# A helical minibinder for the KH domain of ribonuclease Y

The target was the KH domain of ribonuclease Y from Chlorobaculum tepidum: ALSVVHIQSDELKGRIIGREGRNIKAFENATGVDIIVDDTPEVVILSCFDPLRREMAKLTLQKLLVDGIIHPVAIEKAYQDAKKEI

The starting design was a minibinder of 94 residues: GPSPKVREIIRGLEAVQEHFEKGEAEAALEEIEKVLELYSKLGPEEGEEIKRLVVDVIQHALNANDALAEGDEEAFRADFARFTEAFEAFKAAA

Structure prediction before any mutation:
Amino acid sequence: ALSVVHIQSDELKGRIIGREGRNIKAFENATGVDIIVDDTPEVVILSCFDPLRREMAKLTLQKLLVDGIIHPVAIEKAYQDAKKEI
Amino acid sequence: GPSPKVREIIRGLEAVQEHFEKGEAEAALEEIEKVLELYSKLGPEEGEEIKRLVVDVIQHALNANDALAEGDEEAFRADFARFTEAFEAFKAAA
Repeated sequence: ALSVVHIQSDELKGRIIGREGRNIKAFENATGVDIIVDDTPEVVILSCFDPLRREMAKLTLQKLLVDGIIHPVAIEKAYQDAKKEI
Repeated sequence: GPSPKVREIIRGLEAVQEHFEKGEAEAALEEIEKVLELYSKLGPEEGEEIKRLVVDVIQHALNANDALAEGDEEAFRADFARFTEAFEAFKAAA
């Protein structure tokens, strides 16, 4: 199952991917949810069978997009913060 | 002059800079994590410009730290230069 996440600008896609995909890998490792970045304008897709994990991953990603700091350290912090809210 | 919270961030970033100069990637990362926590406590009273500048410095610090930890000297020098430039801009605005 998929969740669609709107992003403010396609420029954020590069930050979400990171050098050699390290940010995608860190996000997937922390959340257990696959993140798909393709050519669809202003959209990022979260893929996972578990709807709770998808909602947690969506909240994590939204927190990262607000601050604009996307890095494995910040991803882990955002995930832990998201867990406290659910 | 800068607020007490911003002054504490500046001191933390100075410690990061010192660790970079000594090639101490693990110690630098510990200081970056502290700065990130301090940043998370900044409220709207600090203003959007200051918060954006701090974000830029933290991002460059993390990039430089990754390069240092990986032993990529060329990438480290480039990222450290970007960190230094961003840090000077932040200090000037604060």

The site comprised a target loop, G68 to H71, and the helical residues D67, V73, A74 and K77 on either side of it, together with the arginines R15, R19 and R22. The binder faced it with helices 2 and 3.

All structures and binding outcomes here were computational estimates, and none was measured. Each round made one or two replacements in the parent sequence, meaning the best design up to that point.

## The surface around target H71 and V73

Round 1 combined L36F and D66E. Binder L36 had rested against target A74 and K77, while D66 had formed a salt bridge with target R22 and a hydrogen bond to H71. The variant ranked lower and was set aside. It could not be placed reliably on the target, so no contacts were available to show which larger side chain was responsible.

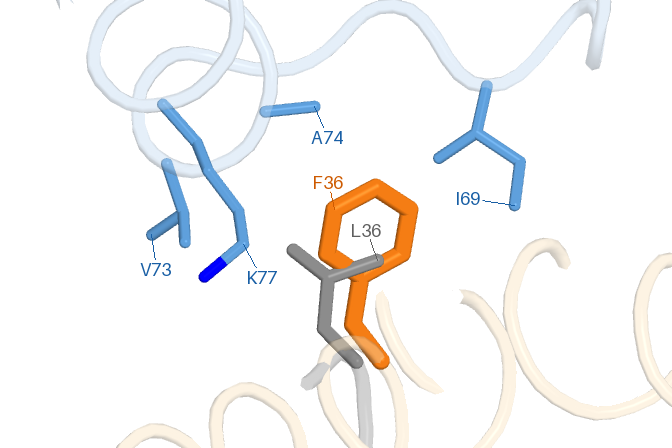
L36F is shown with target I69, V73, A74 and K77, with the old side chain gray, the new one orange and the target residues blue. These views use one predicted model apiece and draw its polar contacts as dashes; the description keeps to bonds found in a majority of the models.

Round 2 made L62Y, replacing a leucine that lay against target H71 and V73. This was predicted to be deleterious, and the leucine stayed. The modelled pose was uncertain, leaving the tyrosine's bulk or its polar hydroxyl as possible causes.

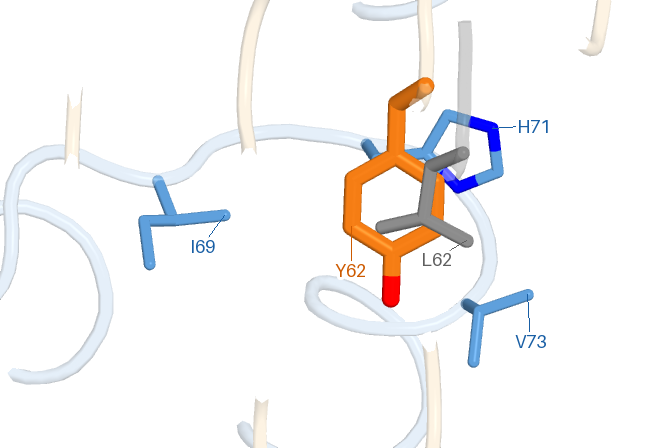
L62Y is shown beside target I69, H71 and V73.

Round 3 paired D56E with L62F. Binder D56 had no consistent partner, and L62 touched target H71 and V73. The pair came out ahead in the prediction and entered the parent sequence. E56 formed a salt bridge with target R15, and F62 added I69 to the leucine's contacts. Elsewhere, binder Y39 and V55 engaged target D67, and Q59 met R15. A longer acid and a broader nonpolar face could each have contributed, but neither was tried alone.

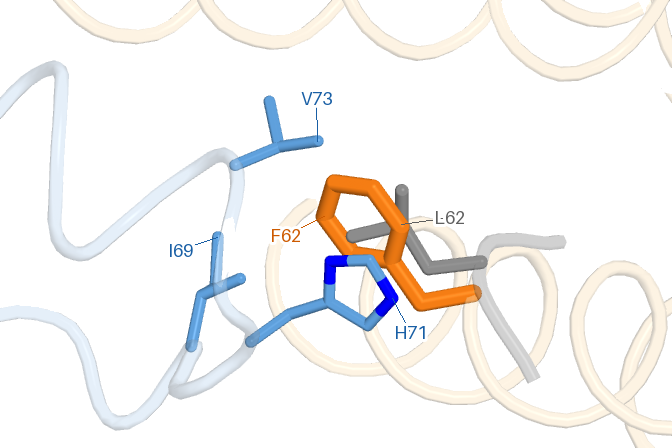
L62F is shown with target I69, H71 and V73.

## Charged edges and nonpolar contacts

Round 4 introduced D72N in a binder loop, where the aspartate had paired with target R19. The replacement was predicted to be neutral and was not kept. N72 made no lasting contact, suggesting that this salt bridge added little, as is common for ion pairs exposed to water.

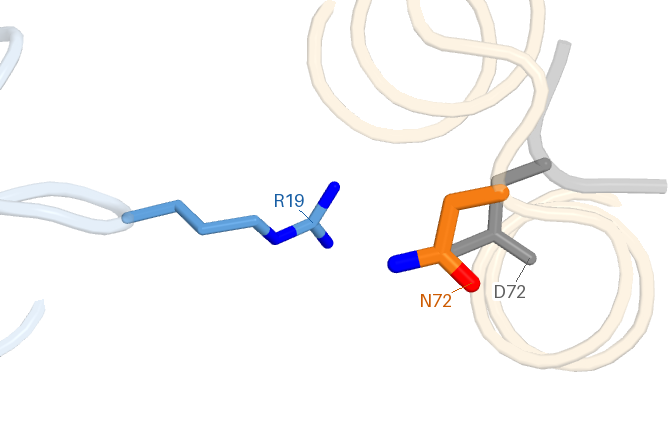
D72N is shown near target R19.

In round 5, L36Y replaced a leucine touching target V73, A74 and K77, and F62W replaced the ring on I69, H71 and V73. Together they were expected to hurt, and both were dropped. Y36 touched I69 in place of V73, W62 kept the same partners, and binder E37 lost its salt bridge to target K77. The bulkier pair may have shifted helix 2 against the target.

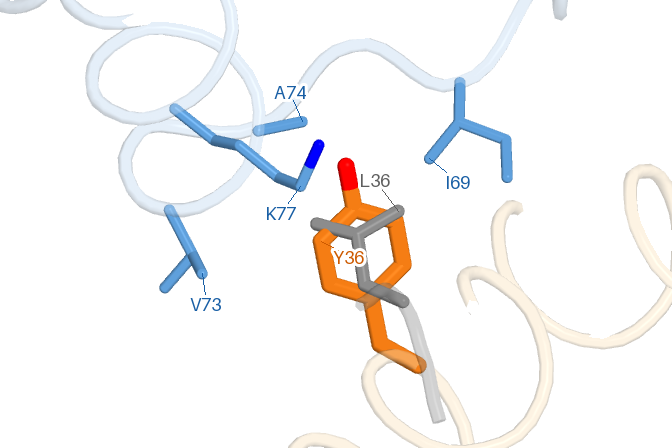
L36Y is shown among target I69, V73, A74 and K77.

Round 6 joined F62Y to D66P, altering the ring on target I69, H71 and V73 and the aspartate hydrogen-bonded to H71. The variant ranked far lower than the parent sequence and yielded no dependable complex. Proline cannot make that hydrogen bond and probably disturbed helix 3, although tyrosine at position 62 had also fared poorly alone.

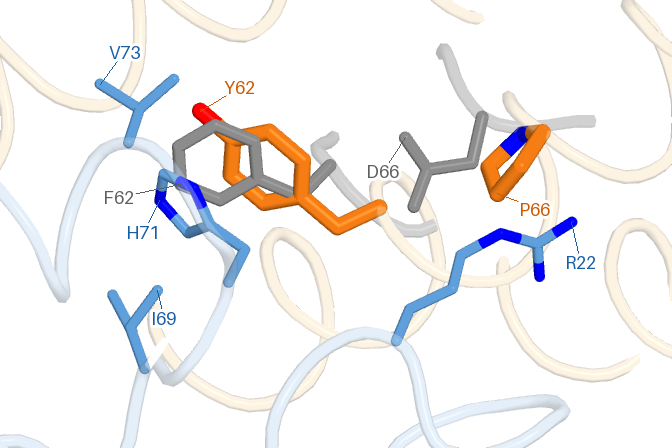
F62Y and D66P are shown with target R22, I69, H71 and V73.

Round 7 made E33V and Y39I in helix 2. E33 had leaned on target V73, while Y39 had covered D67 and I69 and hydrogen-bonded to D67. The pair came out behind in the prediction and was discarded. V33 only grazed V73, and I39 retained I69 alone. Binder V55 traded target D67 for G68, and D66 regained its salt bridge to R22. Shorter reach or the modest helix propensity of β-branched residues might explain the decline.

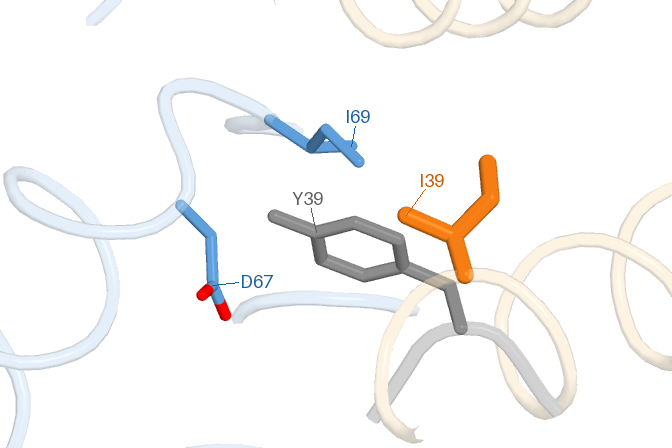
Y39I is shown beside target D67 and I69.

Round 8 changed two acids through D66H and E70I. D66 had hydrogen-bonded to target H71, and E70 had formed salt bridges with R19 and R22. The combination was predicted to be strongly deleterious and went no further. With no trustworthy pose to inspect, the loss could not be assigned to either replacement.

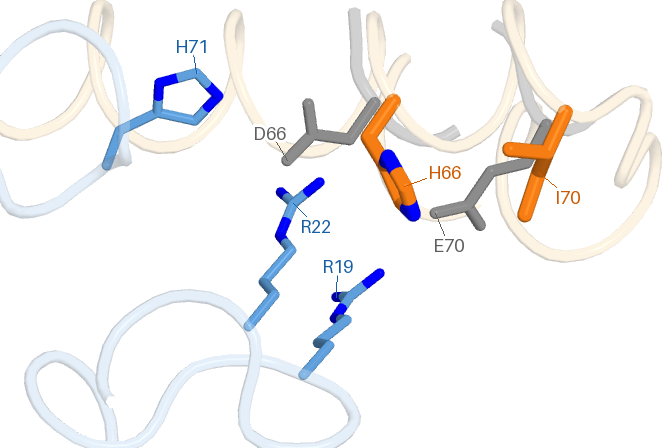
D66H and E70I are shown with target R19, R22 and H71.

Round 9 made E70W alone, replacing the glutamate paired with target R19 and R22. It ranked about level with the parent sequence, which was retained. W70 lay against the same arginines, so contact with an aromatic ring may have compensated for the lost charge pairing.

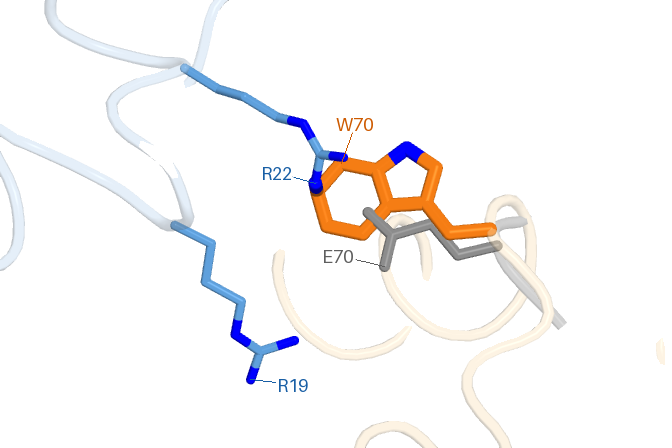
E70W is shown beside target R19 and R22.

## The target segment from D67 to H71

Round 10 introduced V55A, where the valine had touched target D67 and I69. The variant ranked far higher and became the parent sequence. A55 kept only the contact with I69. The contacts alone did not explain so large a gain, but alanine may have relieved crowding beside the target loop, and it also suits a helix better than valine does.

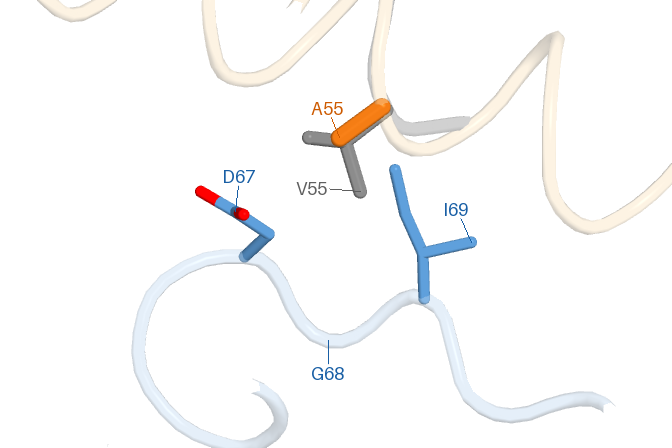
V55A is shown with target D67, G68 and I69.

In round 11, Y39K replaced the tyrosine that lay on target D67 and I69 and hydrogen-bonded to D67. The predicted effect was neutral, and tyrosine stayed. K39 touched the same residues and formed a salt bridge with D67, while binder L36 lost a contact it had acquired with I69. Lysine's long hydrocarbon stem and charged tip apparently stood in for the ring and hydroxyl.

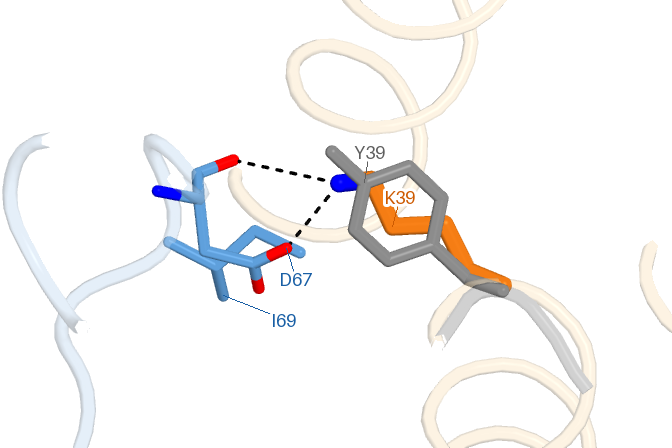
Y39K is shown next to target D67 and I69.

Round 12 combined Y39D, at that same contact with target D67 and I69, with Q59F. Binder Q59 had rested on target R15 and hydrogen-bonded to the backbone of I70. The pair was expected neither to help nor to hurt and was not adopted. D39 brought a like charge near D67, and F59 kept only R15. Binder A55 gained contact with D67, while target R19 exchanged binder E70 and D72 for D79 and came near the like-charged binder R82. These contacts did not readily explain the even result, which may have concealed opposing effects.

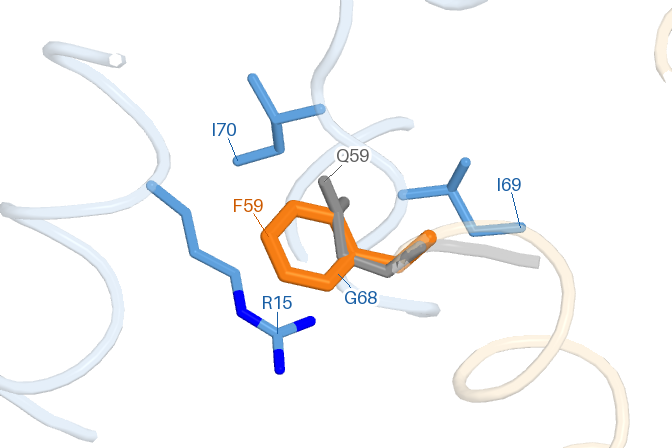
Q59F is shown with target R15, G68, I69 and I70.

Round 13 made D66H by itself, replacing the hydrogen-bond partner of target H71. It came out far behind in the prediction, so aspartate remained. H66 turned to target R22, touching it and forming a hydrogen bond. Binder E70 and D72 lost their salt bridges to the arginines, although D79 picked up R19. Histidine seemed both to give up a useful bond to H71 and to disrupt the neighbouring charge network.

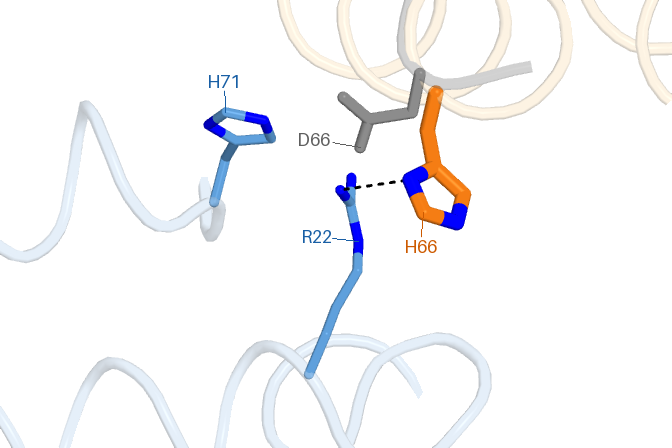
D66H is shown near target R22 and H71.

Round 14 coupled E56N with F62S. E56 had paired with target R15, and F62 had spanned I69, H71 and V73. These replacements were expected to hurt greatly and were rejected. No reliable binding geometry emerged. Removing a large nonpolar surface was a plausible cause, though its effect could not be separated from that of the lost charge.

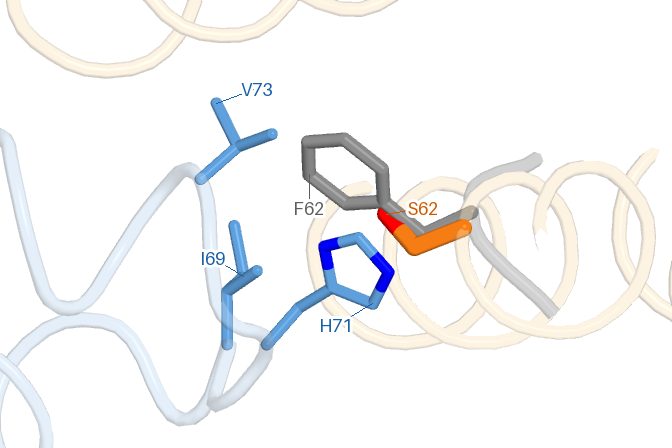
F62S is shown with target I69, H71 and V73.

Round 15 introduced I58Y at an isoleucine that sat against target I69. The variant ranked far lower and was dropped. Y58 still touched I69, but binder L36 no longer did, and Y39 lost its hydrogen bond to target D67. The ring was probably too large for the space and displaced its neighbours on helix 2.

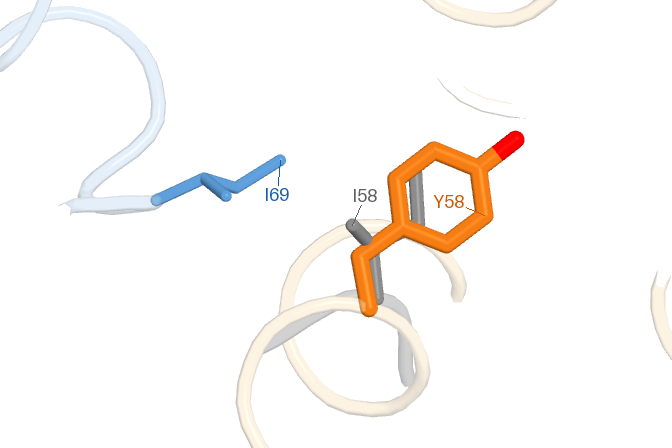
I58Y is shown against target I69.

## The arginines and the rim of the site

Round 16 made E70D, shortening the acid paired with target R19 and R22. This was predicted to be beneficial and was carried into the parent sequence. D70 kept the same salt bridges, so no new partner accounted for the gain. A shorter side chain may have held the charge in place with less loss of flexibility.

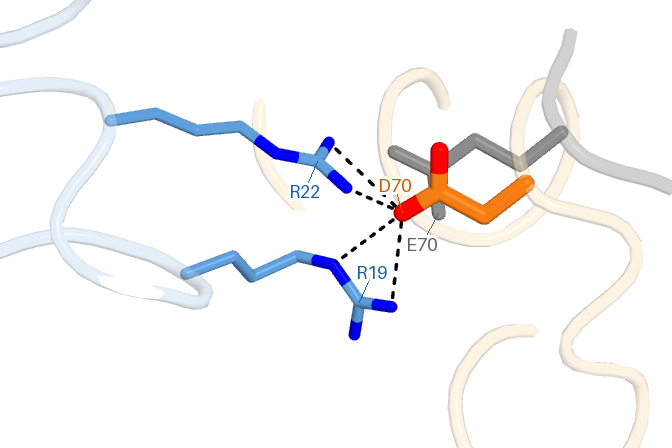
E70D is shown with target R19 and R22.

Round 17 combined E33S and E56A, replacing glutamates that had touched target V73 and paired with R15, respectively. The pair was predicted to be neutral, and the parent sequence stood. S33 scarcely reached V73, A56 had no regular partner, and binder L36 gained contact with V73. Neither glutamate therefore appeared essential in this background.

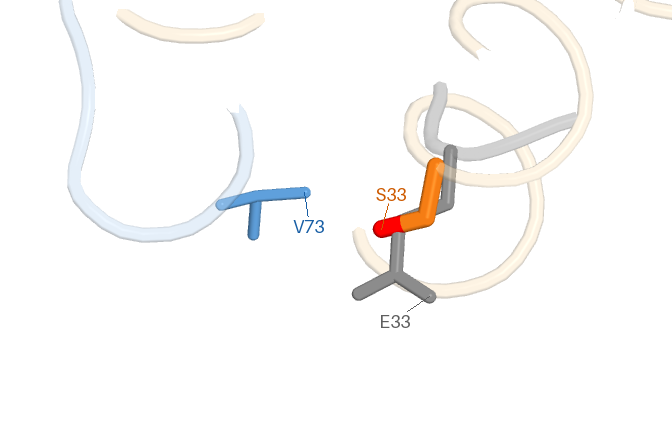
E33S is shown beside target V73.

## The assembled interface

The best design carried V55A, D56E, L62F and E70D. It ranked far higher than the starting design, and its interface was predicted with confidence.

Its sequence was: GPSPKVREIIRGLEAVQEHFEKGEAEAALEEIEKVLELYSKLGPEEGEEIKRLVAEVIQHAFNANDALADGDEEAFRADFARFTEAFEAFKAAA

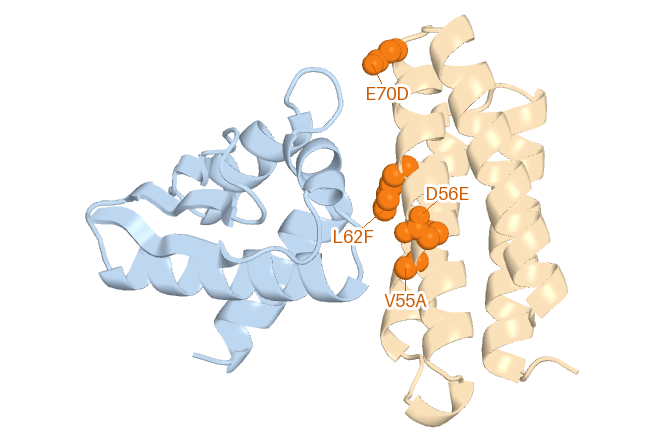
The whole final complex is shown with the target pale blue, the binder pale orange and the side chains that differ from the start as orange spheres.

The predictions favored a closely fitted nonpolar centre around target I69, H71 and V73. On the binder, this meant a small alanine at position 55, isoleucine at 58, phenylalanine at 62 and leucine at 36, although the evidence for the last two came from paired replacements. Beside that centre, they favored short acids: D66 to hydrogen-bond with target H71, and D70 to pair with R19 and R22.

The rim was more tolerant. Binder position 39 accepted tyrosine or lysine, each able to touch target I69 and offer a polar group to D67, and the salt bridges from binder E56 and D72 appeared dispensable. The clearest choices to avoid were valine at 55, tyrosine at 58 or 62, and histidine at 66. Combinations that placed an aromatic ring at 36, tryptophan or serine at 62, glutamate or proline at 66, or β-branched residues at both 33 and 39 were also disfavored.